# Minibinder replacements against a clostridial IstB-like ATP-binding domain

The target was an IstB-like ATP-binding domain-containing protein from Clostridia, and the sequence used may represent just one domain of it. The site spanned a helical surface, a neighboring strand and nearby loops, and the binder was a 90-residue minibinder.

Target sequence: MCSYRTAGLVNRLSESKKEGTLSAFMKRLLKAELILLDEFGYVPLDRTGAQLLFELISQCYEKKSLIINTNIEFSRWVNIFYDEQMTAAILDRLLHHCHLILFEGQSIRMQESSLFKSQ

Starting binder sequence: MSERLREVILSKIKMFSDIRMKVKEEERKGGHHSGPYSPAELEIFGRYAKELLKFFKELVKKVKDKKKKKKYEKEAEKAEKLVEEAFGPN

Modelled complex:
Amino acid sequence: MCSYRTAGLVNRLSESKKEGTLSAFMKRLLKAELILLDEFGYVPLDRTGAQLLFELISQCYEKKSLIINTNIEFSRWVNIFYDEQMTAAILDRLLHHCHLILFEGQSIRMQESSLFKSQ
Amino acid sequence: MSERLREVILSKIKMFSDIRMKVKEEERKGGHHSGPYSPAELEIFGRYAKELLKFFKELVKKVKDKKKKKKYEKEAEKAEKLVEEAFGPN
């Protein structure tokens, strides 16, 4: 399992794109069987950042386990993910197979989900 | 509010509500919960549905076209009834 602060990971994705090393970096990220994105939505993203994050989520969609840890309610996501179209795309991907764990700062923890509880 | 975002929000509210209602029907018949989701996951799905509903309502408030706003308010009422039936207090 690999855990990342979302804004930091997006910054590194953006830097690797500018350097021409995005594909190699993405391959390394996706070697992990489980990816945790922490502090999801704490920092608004520009268009490039939102597109790169969507691409990562899409690569994980049916192949990797992806966990989102956030206290940011869905209604704020249009302010984070550039526009309504990007927000729709991200929500559609994240919620399609119901593998996403979302909680507010004082809410139920991930260890109560079947992903962790059934072990 | 974009048409894509409206469709995604409403479809996911329905999806989570339908999952919970199927579990409720199995419970009413006295059957075993052989579905893929734990009670904790079903609780989390309720939070997703309620937050998505709140989000939709906030988007509807911003709609300026009177005819579209009235349509979307009706959609919000329908979605709210689904959420209340599936995840309301029991």
């Amino acid at each position: 399992m690999c855990s990342y602060r979302t804004a930091g990971l997006v910054n590194r994705l953006s830097e690797s794109k500018k350097e021409g090393t995005l594909s190699a970096f993405m391959k390394r990220l996706l070697k992990a069987e489980l990816i945790l994105l922490d502090e999801f939505g704490y920092v608004p993203l520009d268009r490039t950042g939102a597109q790169l994050l969507f691409e990562l989520i899409s690569q994980c969609y049916e192949k990797k386990s992806l966990i989102i840890n956030t206290n940011i309610e869905f209604s704020r996501w249009v302010n984070i993910f550039y526009d309504e179209q990007m927000t729709a795309a991200i929500l559609d991907r994240l919620l399609h197979h119901c593998h996403l764990i979302l909680f507010e700062g004082q809410s139920i923890r991930m260890q109560e989900s079947s992903l962790f509880k059934s072990q | 509010m974009s048409e894509r975002l409206r469709e995604v929000i409403l479809s996911k509210i329905k999806m989570f509500s339908d999952i919970r209602m199927k579990v409720k029907e199995e419970e009413r018949k006295g059957g075993h919960h052989s579905g893929p989701y734990s009670p904790a996951e079903l609780e989390i799905f309720g939070r997703y549905a309620k937050e998505l509903l709140k989000f939709f309502k906030e988007l509807v408030k911003k709609v300026k076209d009177k005819k579209k706003k009235k349509k979307y308010e009706k959609e919000a009422e329908k979605a709210e009834k689904l959420v209340e039936e599936a995840f309301g207090p029991n």

In the starting model, binder helix 1 lay along target residues E84, A88, L91, D92 and L95, while helix 2 faced E73, F74, S75 and the strand carrying I101 and F103. Every structure and outcome here came from computational prediction rather than laboratory measurement. Each mutant was made from, and compared with, the best design up to that point, called the parent sequence.

## 1. S2L+K12F+E41S

The mutant S2L+K12F+E41S was classified as strongly affinity-reducing in the prediction. In the parent, binder S2 had made a backbone hydrogen bond to target E84, K12 a salt bridge with D92, and E41 a hydrogen bond to S114. The replacements put hydrophobic groups beside both target acids and shortened residue 41. The mutant could not be placed reliably on the target, and the loss could not be assigned to any one replacement.

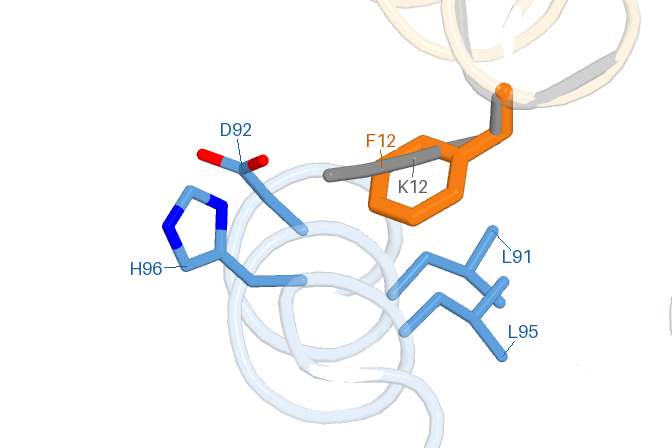
K12F laid onto the parent's pose near target L91, D92, L95 and H96, with the old side chain gray, the new one orange and target residues blue. Each close-up shows one of several predicted models, with close polar atoms joined by dashes; the text follows the consensus of the predictions, so the two can differ.

## 2. K12H

K12H probably left the binder holding the target just as tightly. Histidine still lay against target D92 and L95 but gave up lysine's salt bridge. Elsewhere, binder P36 and E41 gained hydrogen bonds to target S113 or S114. Either the charge pair was dispensable or these bonds offset its loss, and the parent sequence was retained.

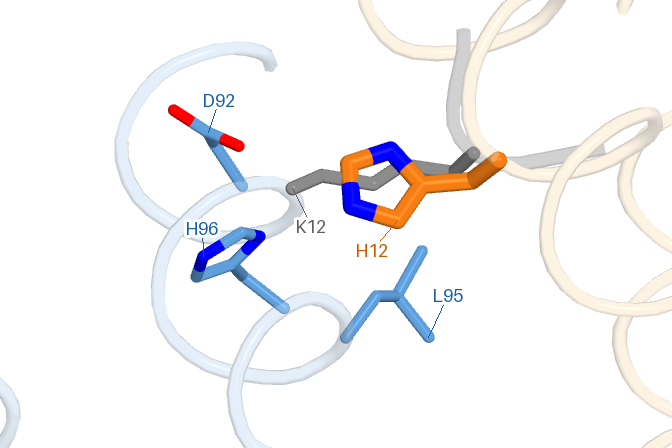
K12H beside target D92, L95 and H96.

## 3. R4W

R4W rendered the binder neither more nor less potent in predicted binding. In helix 1, arginine had touched target A88, and tryptophan extended this contact to Q85 and A89. These small or polar neighbors may have offered the large ring little burial, and the replacement was not kept.

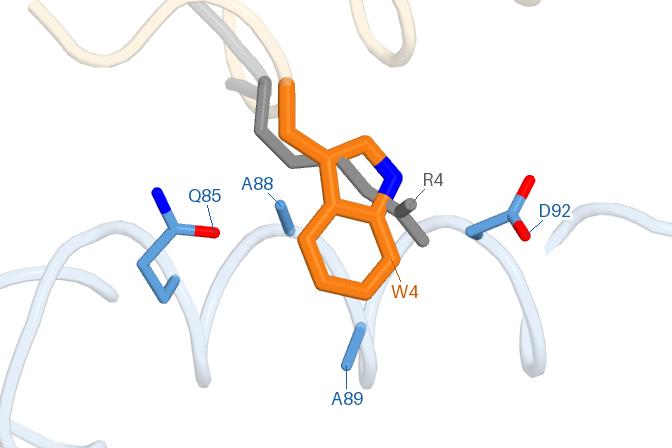
R4W with target Q85, A88, A89 and D92.

## 4. L52K

The predicted classification for L52K was strongly affinity-reducing. Binder L52, in helix 2, had rested against target F74 and L95, and with lysine there the model found no convincing arrangement of the complex. A charged amine between these hydrophobic side chains would shed water without gaining a partner, which likely explained the loss.

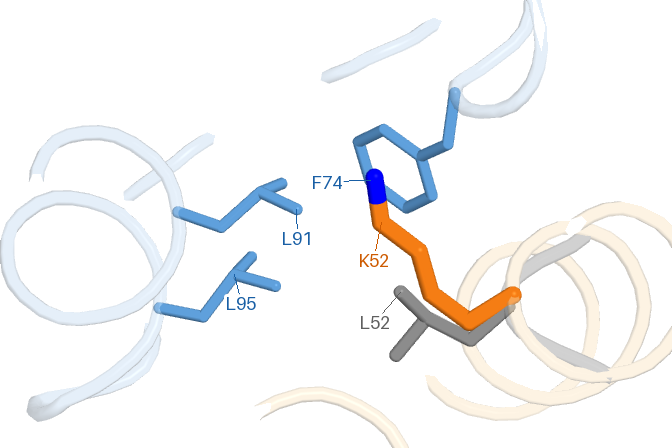
L52K laid onto the parent's pose, with target F74, L91 and L95.

## 5. R4F+V8L+F55Y

R4F+V8L+F55Y probably left the binder attached far less tightly. Binder R4 had contacted target A88, V8 had sat against L91 and D92, and F55 had covered F74, S75 and V78. The mutant yielded no dependable binding geometry. Since position 4 had already accepted an aromatic ring, crowding by leucine or poor accommodation of the tyrosine hydroxyl seemed likelier causes, though neither was tested alone.

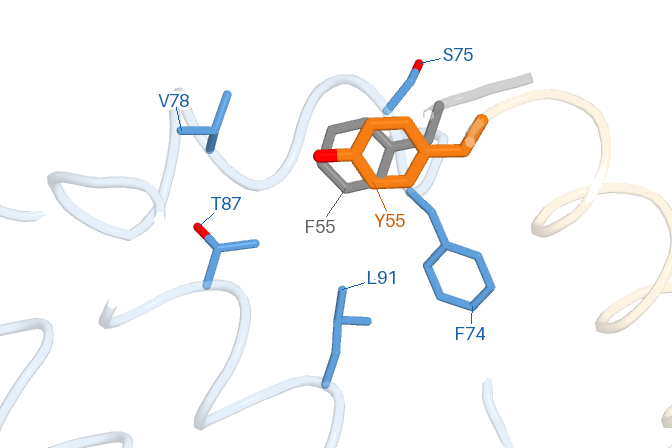
F55Y among target F74, S75, V78, T87 and L91.

## 6. L5F

L5F made the binder less potent in modelled binding. Leucine had touched target E84 and A88, and phenylalanine also reached V78 and T87. Binder R47 picked up target Q106, but R4 lost A88 and E58 lost its hydrogen bond to S75. The bulkier ring may have shifted the binder enough to cost more than it added.

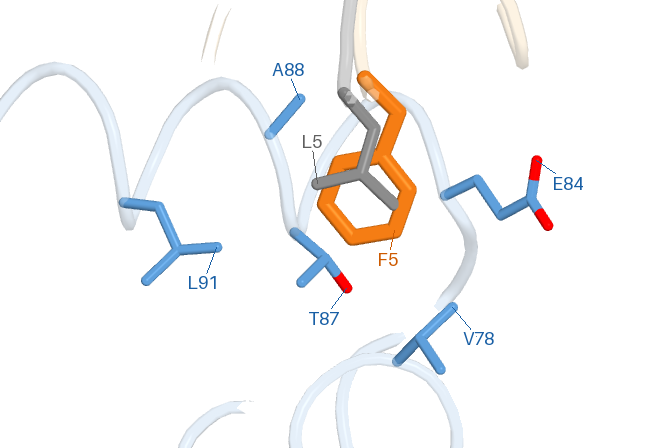
L5F with target V78, E84, T87, A88 and L91.

## 7. E41A

For E41A, the computed classification was affinity-reducing. The glutamate in helix 2 had contacted target S113 and hydrogen-bonded to S114, near the target's C-terminus. Alanine touched L115 instead, and binder Y37 met target F116. These nonpolar contacts apparently did not make up for losing a side chain able to accept hydrogen bonds.

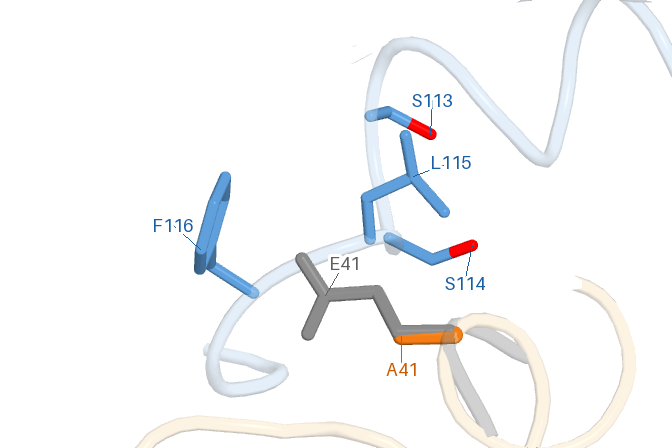
E41A near target S113, S114, L115 and F116.

## 8. K12H+R47H+F55M

K12H+R47H+F55M probably left the binder gripping the target more tightly, and it became the parent sequence. Binder H12 stayed against target D92 and L95, exchanging the salt bridge for a hydrogen bond to the H96 backbone. H47 kept arginine's contact with F103 and added Q106. M55 retained F74 and S75 but touched L91 in place of V78, while binder E51 gained a hydrogen bond to the F74 backbone.

Flexible methionine may have fitted this hydrophobic surface better than a rigid ring. K12H alone had been neutral, so the gain presumably needed at least one of the other replacements, but their shares were not separated.

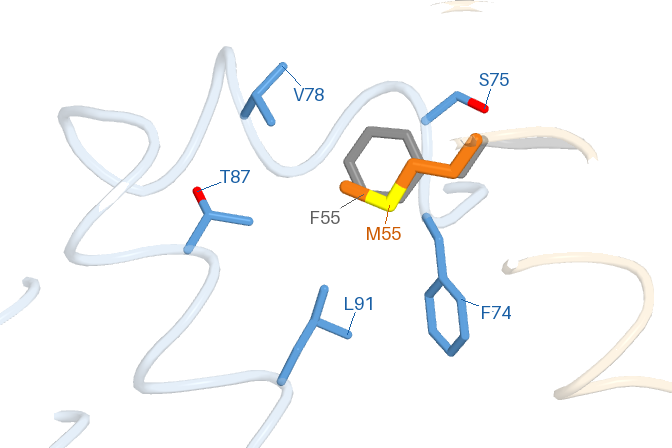
F55M among target F74, S75, V78, T87 and L91.

## 9. Y48N

Y48N was predicted to render the binder less potent at binding. Binder Y48 had lain against target L95, I101 and F103 and hydrogen-bonded to the backbone of H99 and I101. Asparagine touched only F74, and binder E41 also lost its bond to target S114. Although polar, asparagine seemed too short to reach the strand backbone or replace the ring's nonpolar surface.

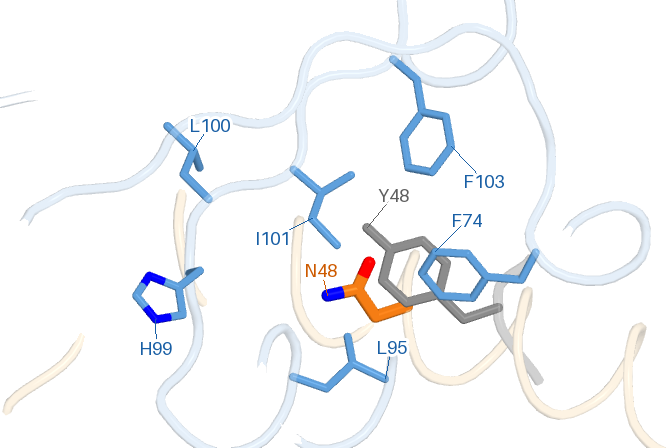
Y48N with target F74, L95, H99, L100, I101 and F103.

## 10. E51Q

The mutant E51Q received a predicted classification of affinity-enhancing and was carried forward. Binder E51 had hydrogen-bonded to the backbone of target F74, but its negative charge sat close to that of E73. Glutamine preserved the bond and settled against E73, F74 and F103, while binder H47 let go of F103. The benefit most plausibly came from removing repulsion while keeping the side chain's length and hydrogen bonding.

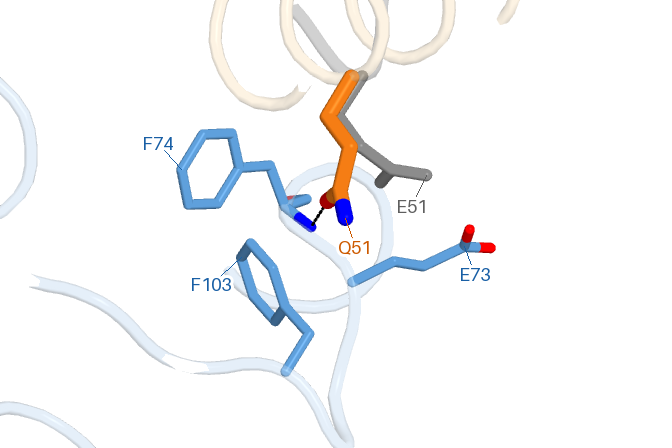
E51Q beside target E73, F74 and F103.

## 11. E43L

E43L probably left the binder holding the target less tightly. Neither glutamate nor leucine at this helix 2 position made a consistent contact with the target, so the contacts did not explain the result.

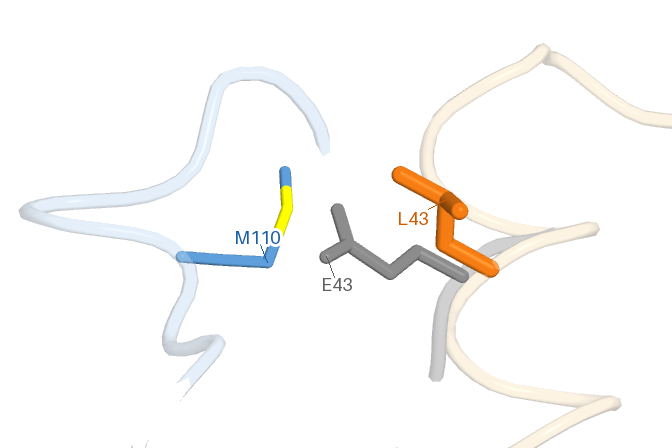
E43L with target M110.

## 12. E43Q+F45H+M55K

E43Q+F45H+M55K rendered the binder far less potent in predicted binding. Binder E43 and F45 had made no regular target contact in this parent, whereas M55 had lain against target F74, S75 and L91. No trustworthy complex emerged for the mutant. Placing lysine's charge on that hydrophobic patch, as with L52K, was a plausible cause, but the other replacements could also have contributed.

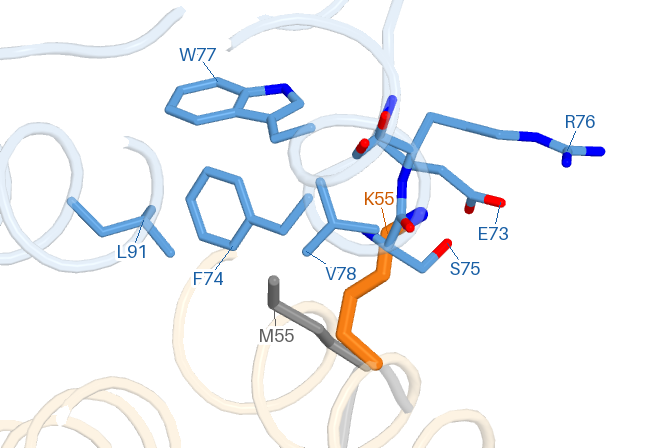
M55K laid onto the parent's pose, with target residues including F74, S75, V78 and L91.

## 13. M15R

M15R was classed as affinity-enhancing by the prediction and became the new parent sequence. Methionine, in helix 1, had only grazed target L95 and H96, while arginine formed a hydrogen bond to the L95 backbone. Nearby, binder H12 went from simply touching target D92 to hydrogen-bonding with it. A long hydrogen-bond donor appeared to suit this spot, where backbone carbonyls at the end of the target helix could serve as acceptors.

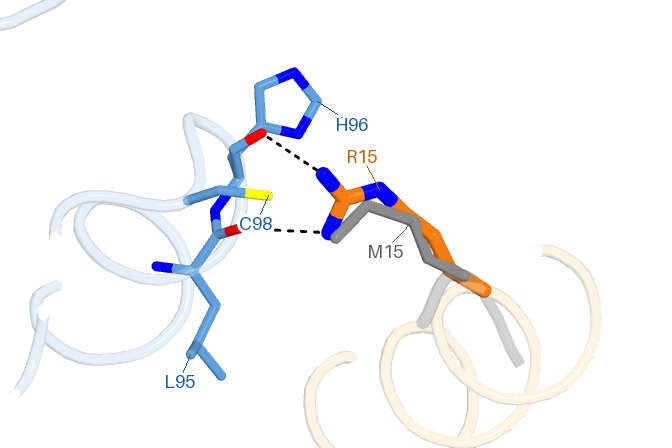
M15R near target L95, H96 and C98.

## 14. K54R

With K54R, the binder probably held the target just as tightly. Lysine had lain against target E73 and formed a salt bridge with it, and arginine kept the bridge without the close side-chain contact. Exchanging one positive group for another offered no evident advantage, so K54 stayed.

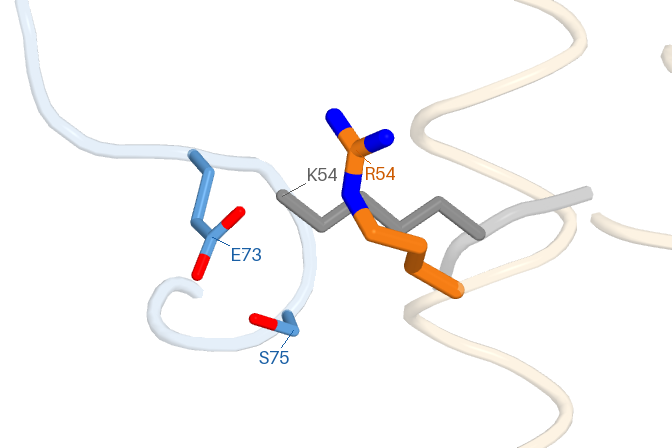
K54R with target E73 and S75.

## 15. L5V+R15D+F16Y

L5V+R15D+F16Y made the binder much less potent in computed binding. In the parent, binder L5 had touched target E84 and A88, R15 had bonded to the L95 backbone, and F16 had rested on L95. The mutant's position on the target was too uncertain to interpret. Valine shortened one contact residue, aspartate removed a donor and tyrosine added a polar group near a leucine, any of which might have hurt.

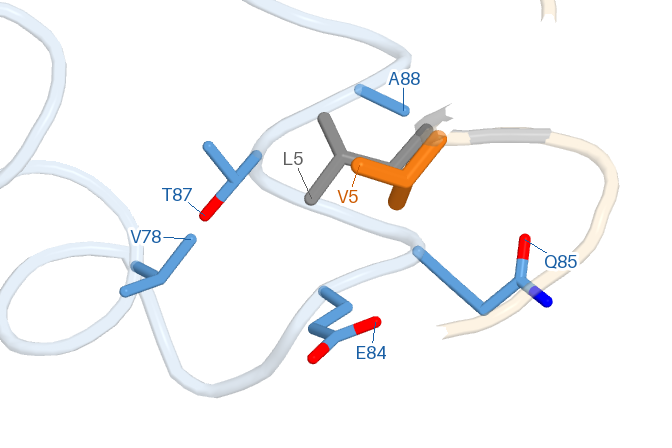
L5V laid onto the parent's pose, with target V78, E84, Q85, T87 and A88.

## 16. S2A

The predicted classification of S2A was affinity-neutral, and the parent sequence was unchanged. Both serine and alanine, in the binder's N-terminal loop, hydrogen-bonded to target E84 through their backbone. That bond did not use the serine hydroxyl, which likely explained why removing it mattered so little.

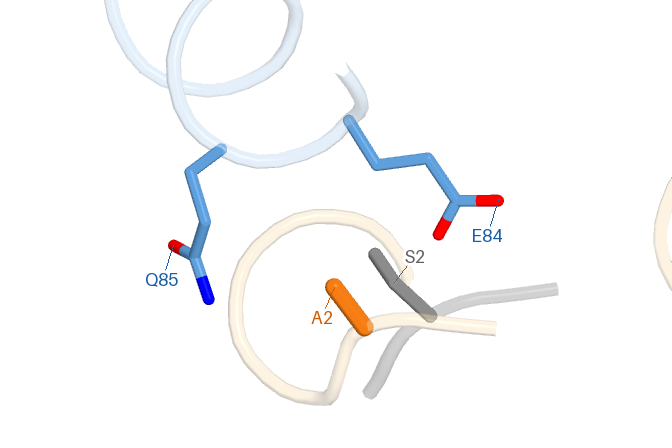
S2A beside target E84 and Q85.

## 17. K54H

K54H probably left the binder attached about as tightly as before, and it was not adopted. Histidine lost lysine's salt bridge to target E73 and only brushed S75. Taken with K54R, this suggested that the bridge contributed little, perhaps because water competed for both charges.

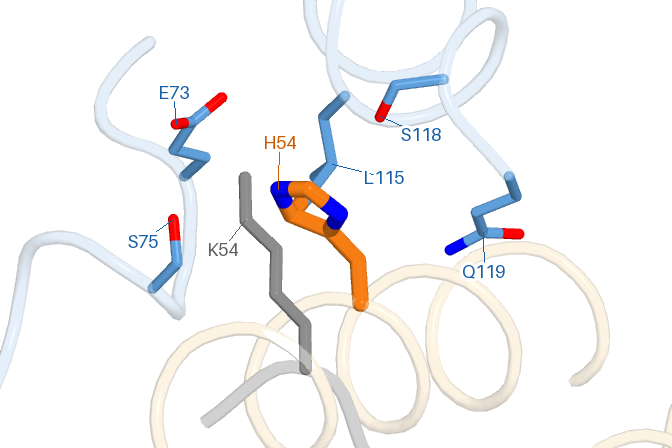
K54H with target E73, S75, L115, S118 and Q119.

## 18. E58D

E58D rendered the binder neither more nor less potent in modelled binding, so E58 remained. Glutamate had made only marginal contact with target S75, whereas aspartate hydrogen-bonded to it but lay near the like charge of E73. Binder M55 gained a backbone bond to target S75 and E41 met L115, while Y48 lost F74. The gains and penalties may have cancelled.

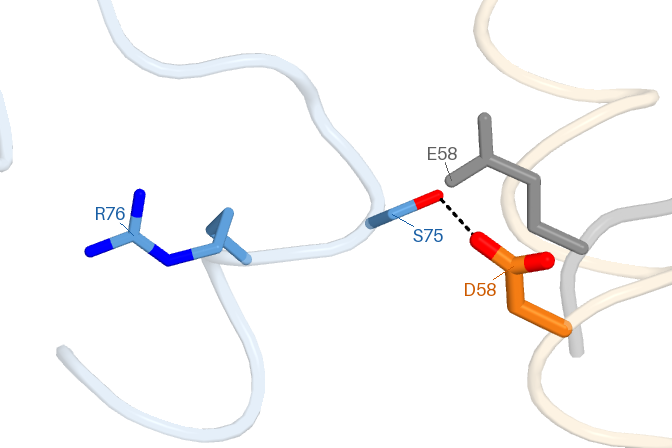
E58D near target S75 and R76.

## 19. M1Q+F16L+Y48E

M1Q+F16L+Y48E was classified as strongly affinity-reducing in the prediction. Binder M1 had skimmed target E84, and Q1 touched Q85 instead, while L16 lost the contact F16 had made with L95. E48 only grazed the surface, giving up tyrosine's contacts with I101 and F103 and its bond to the I101 backbone. Small gains by binder S2 and L5 did not compensate. Losing the tyrosine likely mattered, given Y48N, although its share was not isolated here.

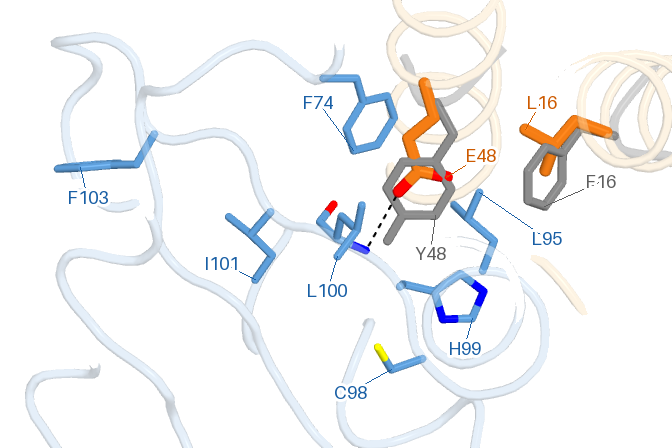
Y48E and F16L with target residues including F74, L95, H99, I101 and F103.

## The best design

The best design was mutant 13, which carried K12H+M15R+R47H+E51Q+F55M relative to the start. Its predicted binding was far better than that of the starting binder, and its interface was modelled with confidence.

Final binder sequence: MSERLREVILSHIKRFSDIRMKVKEEERKGGHHSGPYSPAELEIFGHYAKQLLKMFKELVKKVKDKKKKKKYEKEAEKAEKLVEEAFGPN

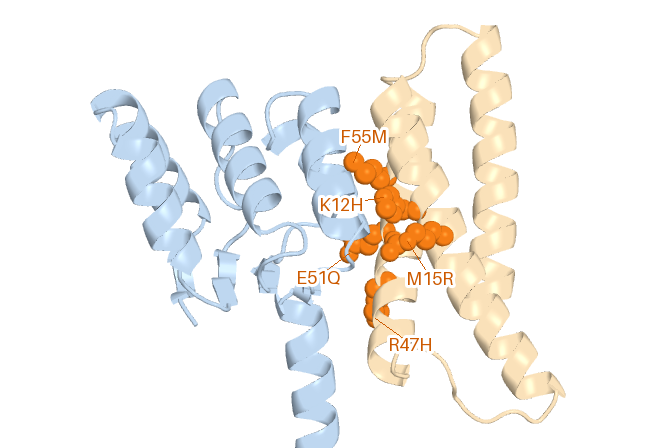
The whole final complex, with the target pale blue, the binder pale orange and side chains that differ from the start as orange spheres.

## What the predictions favored

The predictions favored a hydrophobic center over target F74, L91 and L95, supplied by binder V8, F16, L52 and M55. Beside it, Y48 combined an aromatic ring with a hydrogen bond to the target strand at I101. The clearest evidence from single replacements was for leucine at 52 and tyrosine at 48. Every mutant that put a charge or a short polar side chain at 48, 52 or 55 fared worse, though some carried other replacements too.

Around that center, the models favored polar groups that reached the target backbone: arginine at binder position 15 for L95, and neutral glutamine at 51 for F74, avoiding an acid next to target E73. H12 and H47 were favored as part of a set with M55. Glutamate was preferred to alanine at 41 and to leucine at 43, although neither position was part of the final interface.

Binder positions 2, 4, 54 and 58 tolerated the single replacements tried, and the salt bridges at 12 and 54 appeared dispensable. Extra bulk was not rewarded in itself: tryptophan at 4 brought no predicted gain, and leucine was favored over phenylalanine at 5.